# Design review of an antibody Fv against a Bacillaceae DUF1507 family protein

The site on this DUF1507 family protein from Bacillaceae is mostly helical, with hydrophobic side chains lying among acids, bases and amides. A binder has to cover such a surface without leaving polar groups stripped of water and unpaired.

Target sequence: MEEANVGIKARALNLLRNEANKIEYLLIVQKEKMEVPTRPMYEEILNTHIFGLSKTIDFVIRLKLVSESEGKEILLELERKLYKHINVS

Starting Fv: VH: QVQLVESGGGSVQPGRSLRLSCEASGFTFSNSSMHWVRQPPGKGLEWVSSIGPYLDITAYADSVKGRFTISRDNARNSLYLQMNSLRLEDTAFYYCAKARSQYSSTGHDLAYWGQGTLVTVSS VL: QSVLTQPPSASGTPGQRVTISCSGSSSDSDDDLVYWYQQLPGTAPKLLIYRNHKRPSGVPDRFSGSRSGTSASLAISGLRSEDEADYYCAAVELDSDLTLVFGTGTKVTVL

In silico complex, binder last:
């Protein structure tokens, strides 16, 4: 029972990190394609993905598959990575 | 047009509490990272706290951690700072600020500022 | 928390170029973003430079920002009497909860 819960928790965290990595990749791809810095829709699209990730994290926390602090750290780690990528724009 | 209006400043004795409010308009408050920044009279700027739009992610300067609590009420477009266990060194103008960026809990380019509200802590 | 050190004052005559340095214990990365704020007497700060060198709408091009290694600089060319103000750099501390750090501030005087 406890070993199965540890395995499910590790899988849930990995899936959440994979979703965060997809959002980071979206940013990288969009930066490679941007030729005009006047694309305000890019920020709206990215914020929509971050909102969606936050809802998925909340769902996983409510299922008690991860702790609140573990879920929040996933989002914060993504935000640190996005900050580093913003420096070019 | 972005507007930020602070209120709730005043004079209090050390050890007491105050609650600052910031009323926001002219933007989508629920998607925005919000900040408190203070400035002691005649001195420099000091970042105090921030709150992001998602998952209630907050951050605090070490000087206020454990004593101050940032919160938001998206239904009222309001930002709050609960200041407990006030000290003489907390005397400052307190500014509400909004980042230009819409990302996350940590927008950093503070393009919009309120007028500030004065908090005086004295015996 | 990191400290961003600025000279306490700088001065020049009208038309001169004034530069203000901003240095600190940098993060482990040289891709930190530096912001500059102007504060006129009795007013709230104004964002002057963001992302090291970008100017918001309404900021004249005689204000410019630059980065070299762990040090940043604000230059004011063609100094004018209305530029007399306090100037603050700011940066994000990447190894924490992305906290914001302001510099110690520089008072610019126009002689």
């Amino acid at each position: 029972m406890e070993e199965a819960n540890v395995g499910i928790k590790a899988r849930a965290l990995n899936l959440l990190r994979n979703e965060a990595n997809k959002i980071e990749y979206l940013l990288i791809v969009q930066k490679e394609k941007m030729e005009v810095p006047t694309r305000p829709m890019y920020e709206e699209i990215l914020n929509t993905h971050i909102f969606g990730l936050s809802k998925t994290i909340d769902f996983v926390i409510r299922l008690k598959l991860v702790s609140e602090s573990e879920g929040k750290e996933i989002l914060l780690e993504l935000e640190r990575k996005l900050y580093k990528h913003i420096n070019v724009s | 047009q972005v507007q930020l209006v602070e209120s709730g400043g005043g004079s209090v004795q050390p050890g007491r509490s105050l609650r600052l409010s910031c009323e926001a308009s002219g933007f989508t408050f629920s998607n925005s990272s919000m900040h408190w920044v203070r400035q002691p009279p005649g001195k420099g700027l000091e970042w105090v706290s921030s709150i992001g739009p998602y998952l209630d992610i907050t951050a605090y300067a070490d000087s206020v951690k454990g004593r101050f609590t940032i919160s938001r009420d998206n239904a009222r477009n309001s930002l709050y700072l609960q200041m407990n266990s006030l000290r003489l060194e907390d005397t400052a103008f307190y500014y509400c600020a909004k980042a230009r960026s819409q990302y996350s809990s940590t927008g950093h380019d503070l393009a919009y500022w309120g007028q500030g509200t004065l908090v005086t802590v004295s015996s | 928390q990191s400290v961003l050190t600025q000279p306490p004052s700088a001065s020049g005559t009208p038309g001169q170029r004034v530069t203000i340095s901003c240095s600190g214990s940098s993060s482990d990365s040289d891709d930190d973003l530096v912001y500059w704020y102007q504060q006129l007497p009795g007013t709230a700060p104004k964002l002057l430079i963001y992302r090291n060198h970008k100017r918001p709408s309404g900021v004249p091009d005689r204000f410019s920002g630059s980065r070299s290694g762990t040090s940043a600089s604000l230059a004011i060319s063609g100094l004018r009497s209305e530029d007399e103000a306090d100037y603050y750099c700011a940066a994000v501390e990447l190894d924490s909860d992305l906290t914001l750090v302001f510099g110690t501030g520089t008072k610019v005087t126009v002689l």

Every structure and outcome here is computed by a predictive model, and nothing is measured in a lab. Numbering is sequential along each chain, not by an antibody scheme. Binder residues are marked heavy or light, and all others belong to the target. Each round modifies the reference, the best design so far, and is compared with it. The first reference is the starting Fv, which the model cannot place reliably on the target.

1. Heavy N to D at position 31, with light L to G at position 33, scores below the starting Fv. The substitutions add an acid to CDR-H1 and remove a hydrophobic side chain from CDR-L1. Neither design has a trustworthy pose, so contacts cannot explain the result. Both substitutions are dropped.

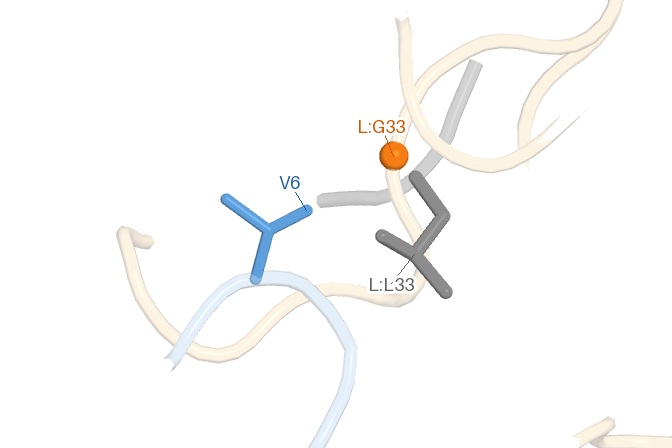
Light L to G at position 33 with target V6, the old binder laid onto the new pose; in close-ups the old side chain is gray, the new one orange and target residues blue. Only one of the repeated predictions is pictured each time, with dashes for its possible hydrogen bonds; the text follows the consensus of the predictions, so the two can differ.

2. Heavy S to Q at position 104 is predicted to improve binding and gives a new reference. The model can now place the Fv, but the longer amide side chain in CDR-H3 makes no consistent contact with the target. The benefit may be indirect, perhaps through loop shape.

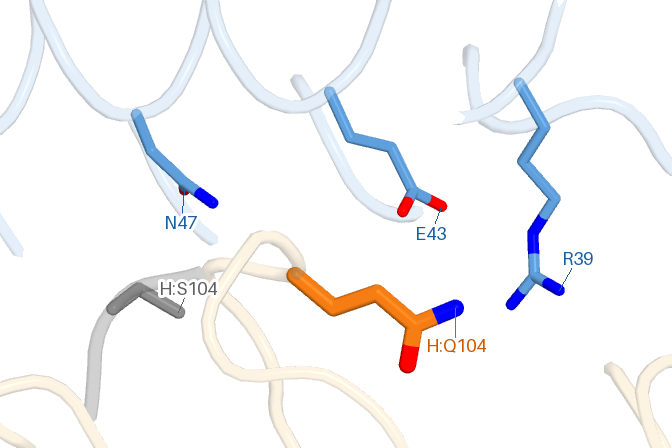
Heavy S to Q at position 104 with target R39, E43 and N47, the old binder laid onto the new pose.

3. Heavy S to F at position 105 outperforms the reference in silico and is kept. The serine rests against E79, whereas the phenylalanine reaches L46, N47, I50 and I86. A large ring plausibly suits this mostly hydrophobic patch by shielding it from water. Elsewhere, light L94 meets K84 and light R51 leaves I86.

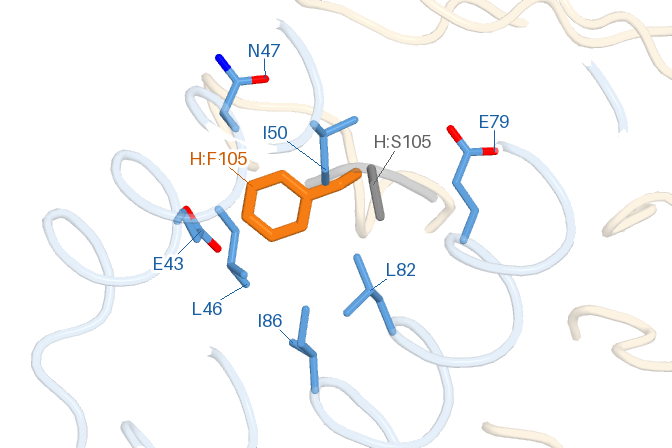
Heavy S to F at position 105 with target residues including L46, N47, I50, E79 and I86.

4. With heavy T to L at position 106, heavy G to I at position 107 and light V to R at position 92, the Fv is more likely to bind, by the model. All three carry forward. Heavy L106 lies against E79 and R80, where the threonine only grazes I86, and heavy I107 reaches Y83 from a previously unengaged position. Light R92 retains the valine's contact with Y83 and adds a hydrogen bond to it. Heavy F105 leaves L46 and gains a backbone hydrogen bond to E79, while light D97 meets R80. Fuller coverage of this helix probably helps, though no single substitution can be credited.

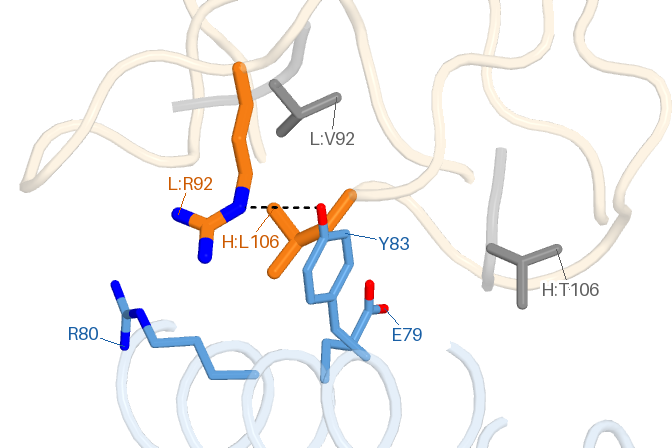
Heavy T to L at position 106 and light V to R at position 92 with target E79, R80 and Y83, the old binder laid onto the new pose.

5. Heavy N to H at position 31, paired with heavy Y to G at position 103, scores above the reference and replaces it. The histidine settles against F51, where the asparagine merely brushes N47. The glycine gives up the tyrosine's packing against E43 and N47, but its neighbours engage: heavy Q102 forms a backbone hydrogen bond to N47, and heavy Q104 reaches I50 and E79. Heavy Y54 loses its hydrogen bond to N47. Removing the ring may let CDR-H3 sit closer, although the histidine could equally be responsible for the gain.

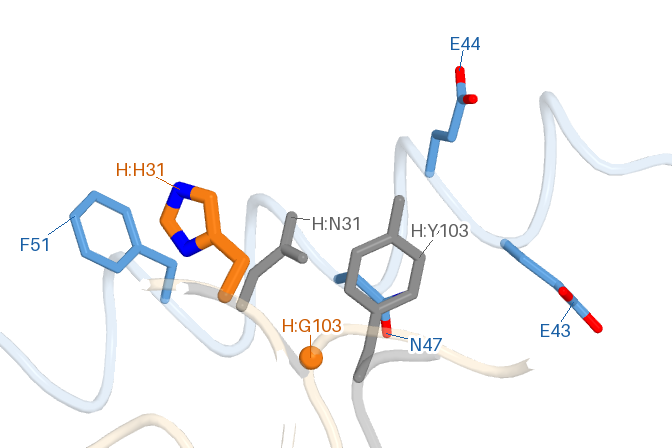
Heavy Y to G at position 103 and N to H at position 31 with target E43, E44, N47 and F51.

6. Light R to Y at position 92 is predicted to impair binding, so the arginine stays. Both side chains contact Y83, but with the tyrosine, light D97 loses its packing and salt bridge with R80, and heavy Q104 leaves E79. New contacts from heavy I57 to L75 and light L94 to Y83 apparently do not compensate. The arginine may help position CDR-L3 for that salt bridge.

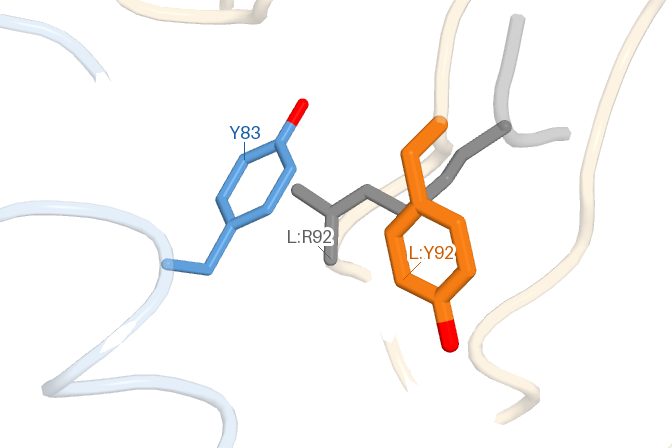
Light R to Y at position 92 with target Y83.

7. Heavy Q to P at position 102, heavy H to K at position 108 and light D to G at position 30 together outperform the reference in silico and are adopted. The proline trades a backbone hydrogen bond to N47 for packing against E43 and N47. Heavy H31 and heavy Y54 both gain hydrogen bonds to N47, and heavy I57 reaches L75, while heavy H31 leaves F51 and heavy Q104 leaves I50. Heavy position 108 remains unengaged, and light position 30 keeps its backbone bond to N87. A stiffer loop and a better-paired N47 are plausible causes, but the substitutions are not tested separately.

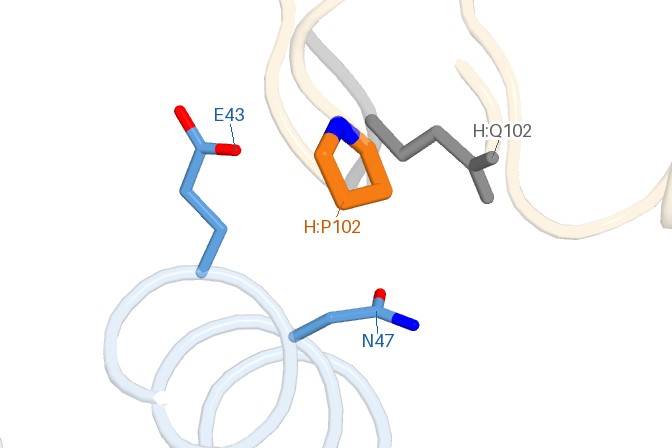
Heavy Q to P at position 102 with target E43 and N47.

8. Heavy A to D at position 111 scores about level with the reference and is not kept. Neither residue has a steady target partner. The backbone hydrogen bonds from light G30 and light D31 to N87 disappear, as does the bond from light R51 to S89, suggesting that these contacts count for little.

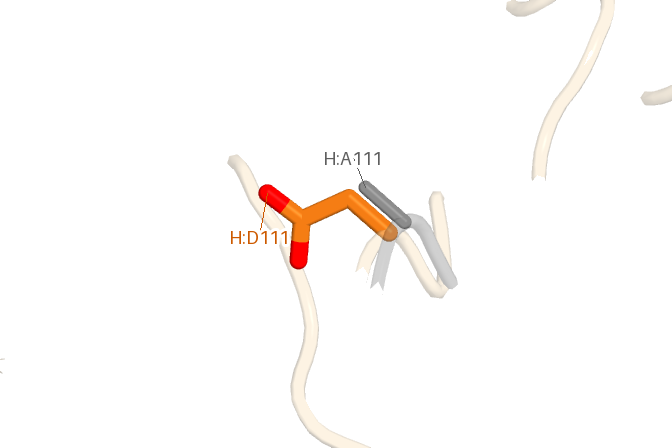
Heavy A to D at position 111, with no target residue close enough to draw.

9. Heavy A to D at position 111, light D to N at position 28 and light K to N at position 54 leave predicted binding essentially unchanged. The first two positions make no stable contact before or after. The third substitution removes a positive charge near R39, which might ease repulsion, while light R51 loses its bond to S89. The reference stands.

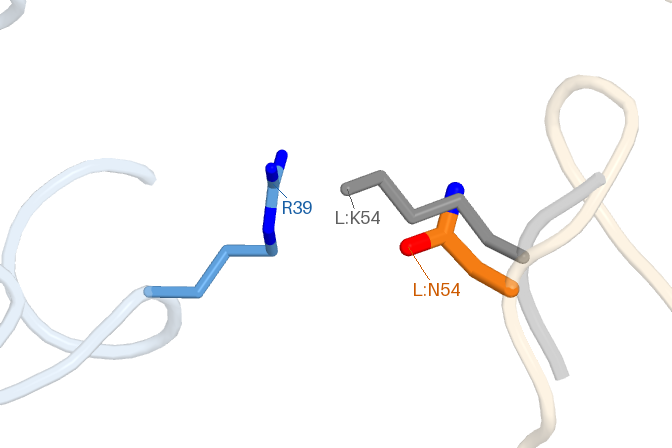
Light K to N at position 54 with target R39.

10. Heavy Y to I at position 54, with heavy L to F at position 55, scores far below the reference and is discarded. In CDR-H2, the isoleucine keeps F51 and S54 and reaches K55 and D58, but loses the tyrosine's contact with I50 and hydrogen bond to N47. The phenylalanine adds S54 and I61 to the leucine's partners, I57, D58, K72 and L75. Heavy H31 and heavy P102 also let go of N47. Either the loss of partners for that amide or a poorly fitting ring could explain the drop.

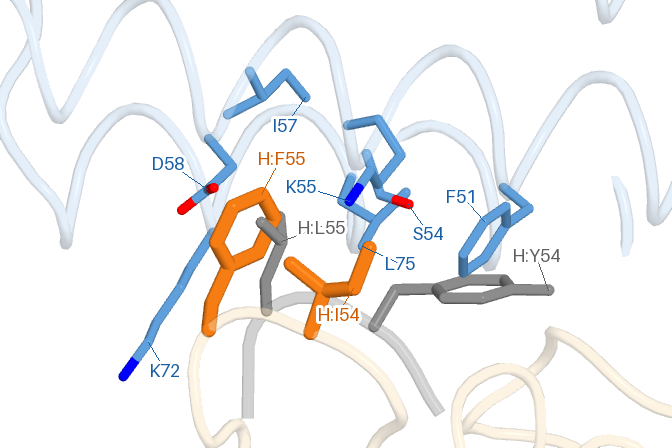
Heavy L to F at position 55 and Y to I at position 54 with target F51, S54, K55, I57, D58, K72 and L75.

11. Light D to N at position 28 alone makes no appreciable difference in silico and is set aside. Neither the acid nor the amide engages the target, consistent with this charge mattering little.

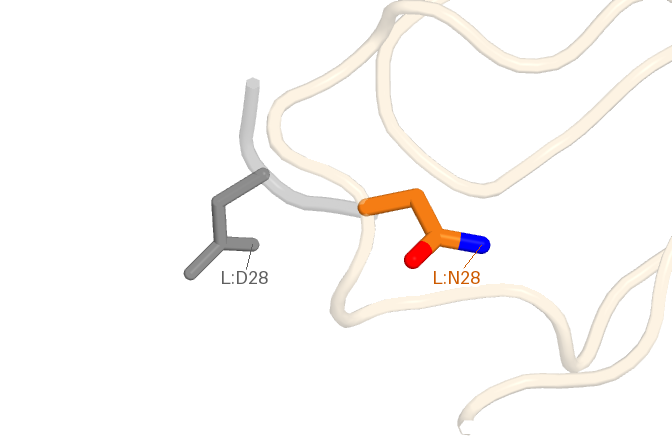
Light D to N at position 28, the old binder laid onto the new pose, with no target residue close enough to draw.

12. With heavy Y to F at position 54, heavy G to Y at position 103 and heavy Q to I at position 104, the Fv is less likely to bind, by the model. None is retained. Lacking the hydroxyl, heavy F54 cannot hydrogen bond to N47, and it also leaves I50. Heavy Y103 presses against N47 and F51 where the glycine makes only glancing contacts, and heavy I104 keeps E79 and adds I50. Heavy H31 and heavy P102 again lose N47, so the added packing may come at the expense of polar pairing.

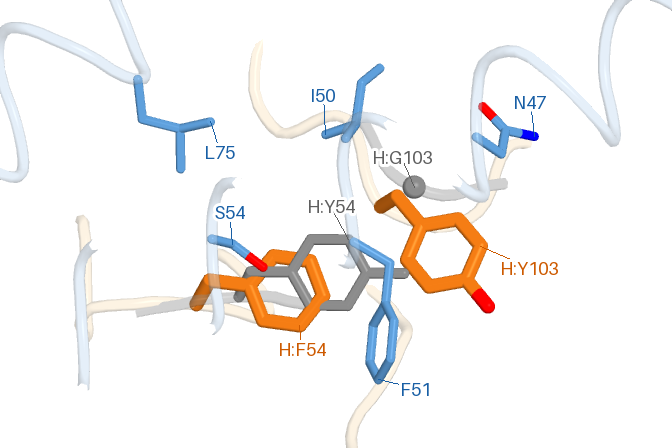
Heavy Y to F at position 54 and G to Y at position 103 with target N47, I50, F51, S54 and L75.

13. Light E to D at position 93 scores about the same as the reference, which stays. This shortens a CDR-L3 side chain while preserving its charge, and neither version has a lasting target contact.

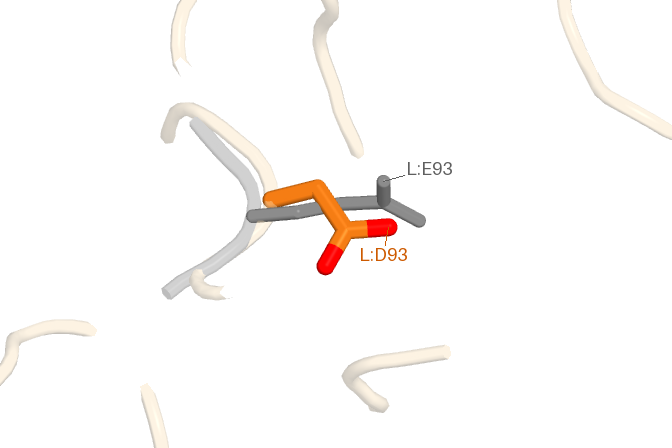
Light E to D at position 93, with no target residue close enough to draw.

14. Light K to N at position 54 alone is predicted to be roughly neutral and is not carried forward. The lysine's charge near R39 goes, and the asparagine skims V88 and S89. Any relief may be offset, since heavy R100 now sits near the like-charged R39 and light R51 loses its bond to S89.

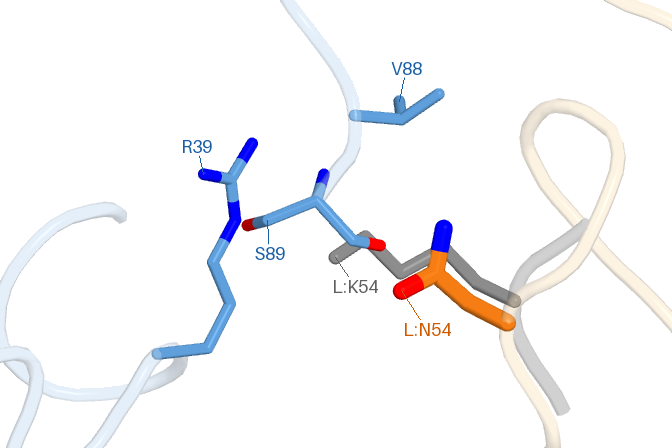
Light K to N at position 54 with target R39, V88 and S89.

15. Light K to N at position 54, combined with light L to A at position 100, underperforms severely in silico and is rejected. Since the first substitution is neutral alone, the alanine is implicated, at least in this pairing. Contacts do not explain it: light position 100 has no steady target partner in either design, and the lost bonds to N87 and S89 also vanish harmlessly in round 8. The leucine may support CDR-L3 or the pairing of the chains.

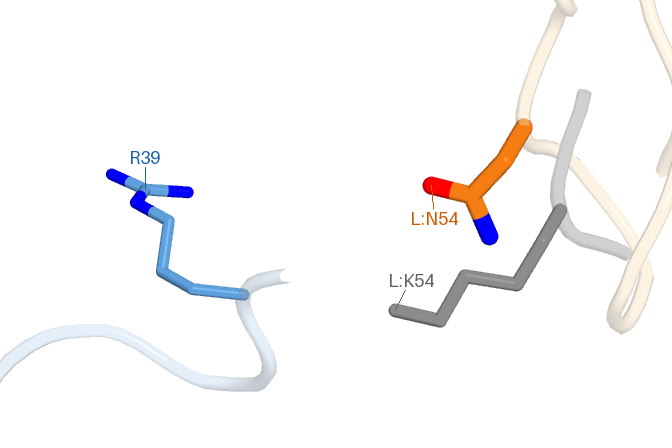
Light K to N at position 54 with target R39.

16. Heavy L to D at position 55 is predicted to impair binding greatly, and the reference holds. The leucine nestles among I57, D58, K72 and L75, whereas the variant cannot be placed with confidence. An acid would probably be costly to bury here and could be repelled by D58, despite the nearby K72.

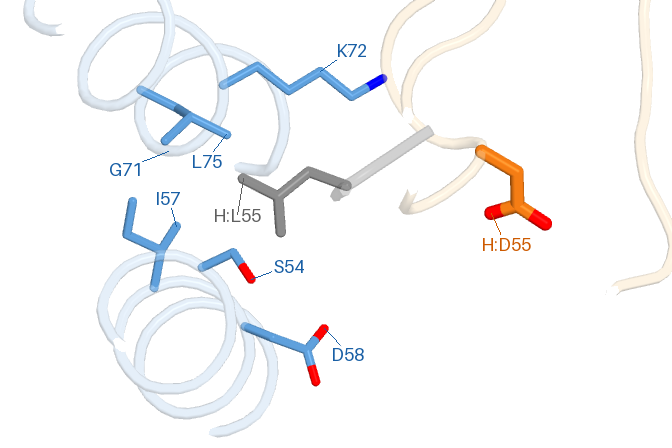
Heavy L to D at position 55 with target S54, I57, D58, G71, K72 and L75, the variant laid onto the earlier design's pose.

17. Heavy L to F at position 55, heavy F to L at position 105 and light D to P at position 31 together score far below the reference, and all are dropped. Heavy F55 keeps the leucine's partners and adds S54, and heavy L105 preserves the backbone bond to E79. Light P31, which has no backbone NH, loses the bond to N87, as does light G30. Heavy Y54 loses its bond to N47, and heavy I57 leaves L75. Heavy F55 is shared with round 10, making it a suspect, but neither round isolates it.

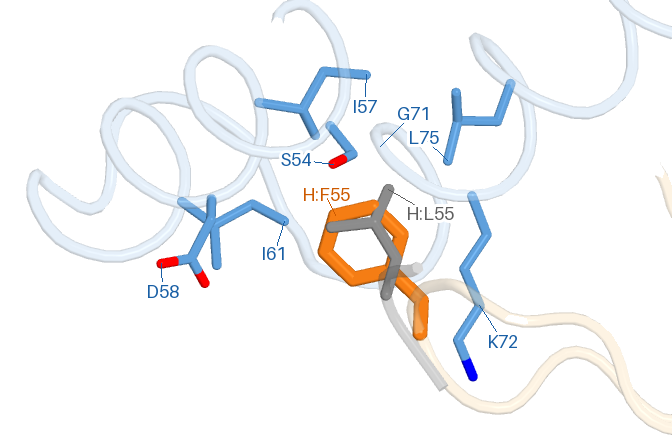
Heavy L to F at position 55 with target S54, I57, D58, I61, G71, K72 and L75.

18. Heavy L to I at position 55 makes the Fv much less likely to bind, by the model, so the leucine remains. The isomer keeps I57, K72 and L75 but exchanges D58 for S54. Heavy H31 and heavy Y54 lose their bonds to N47, and heavy I57 leaves L75, although backbone bonds form from heavy D56 to K72 and heavy P102 to N47. With size and hydrophobicity nearly unchanged, branching closer to the backbone probably shifts how CDR-H2 sits.

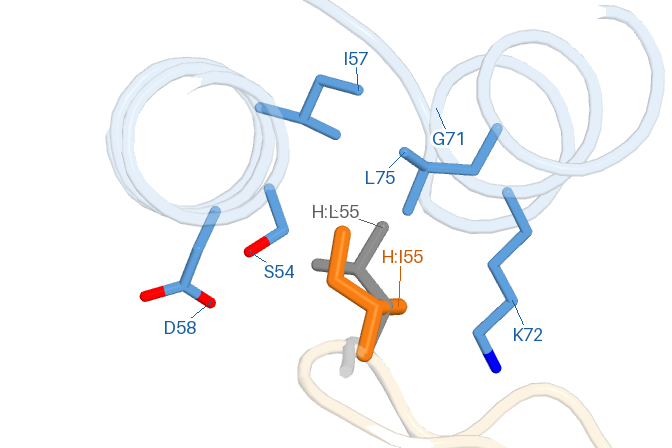
Heavy L to I at position 55 with target S54, I57, D58, G71, K72 and L75.

The best design overall is the reference from round 7, which accumulates the substitutions of rounds 2, 3, 4, 5 and 7. It scores far above the starting Fv, and its interface is predicted with confidence.

Final Fv: VH: QVQLVESGGGSVQPGRSLRLSCEASGFTFSHSSMHWVRQPPGKGLEWVSSIGPYLDITAYADSVKGRFTISRDNARNSLYLQMNSLRLEDTAFYYCAKARSPGQFLIKDLAYWGQGTLVTVSS VL: QSVLTQPPSASGTPGQRVTISCSGSSSDSGDDLVYWYQQLPGTAPKLLIYRNHKRPSGVPDRFSGSRSGTSASLAISGLRSEDEADYYCAARELDSDLTLVFGTGTKVTVL

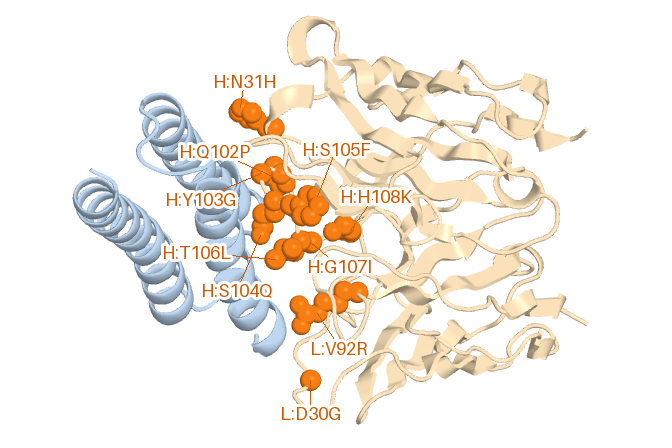
The whole final complex, with the target pale blue, the binder pale orange and side chains that differ from the start as orange spheres.

The predictions favor a binder that combines closely fitted hydrophobic side chains with partners for the polar groups between them. In CDR-H2, that means leucine at heavy position 55, with heavy I57 covering K72, L75 and L76. Heavy Y54 supplies a ring for I50 and F51 and, along with heavy H31, a hydrogen bond to N47.

In CDR-H3, the favored arrangement has heavy R100 in a salt bridge with E43, followed by compact heavy P102 and heavy G103. Heavy Q104 and heavy F105, each a predicted gain as a single substitution, end up engaging E79, the latter through its backbone. Aliphatic heavy L106 and heavy I107 cover the helix from L76 to Y83. Light L33 and light R92 also contact Y83, and acidic light D97 pairs with R80.

The predictions argue against aspartate or isoleucine at heavy position 55 and tyrosine at light position 92. Combined substitutions also caution against phenylalanine at heavy position 55, replacing heavy Y54 and shrinking light L100. Removing the charge at light position 28 or 54 offers no computed gain.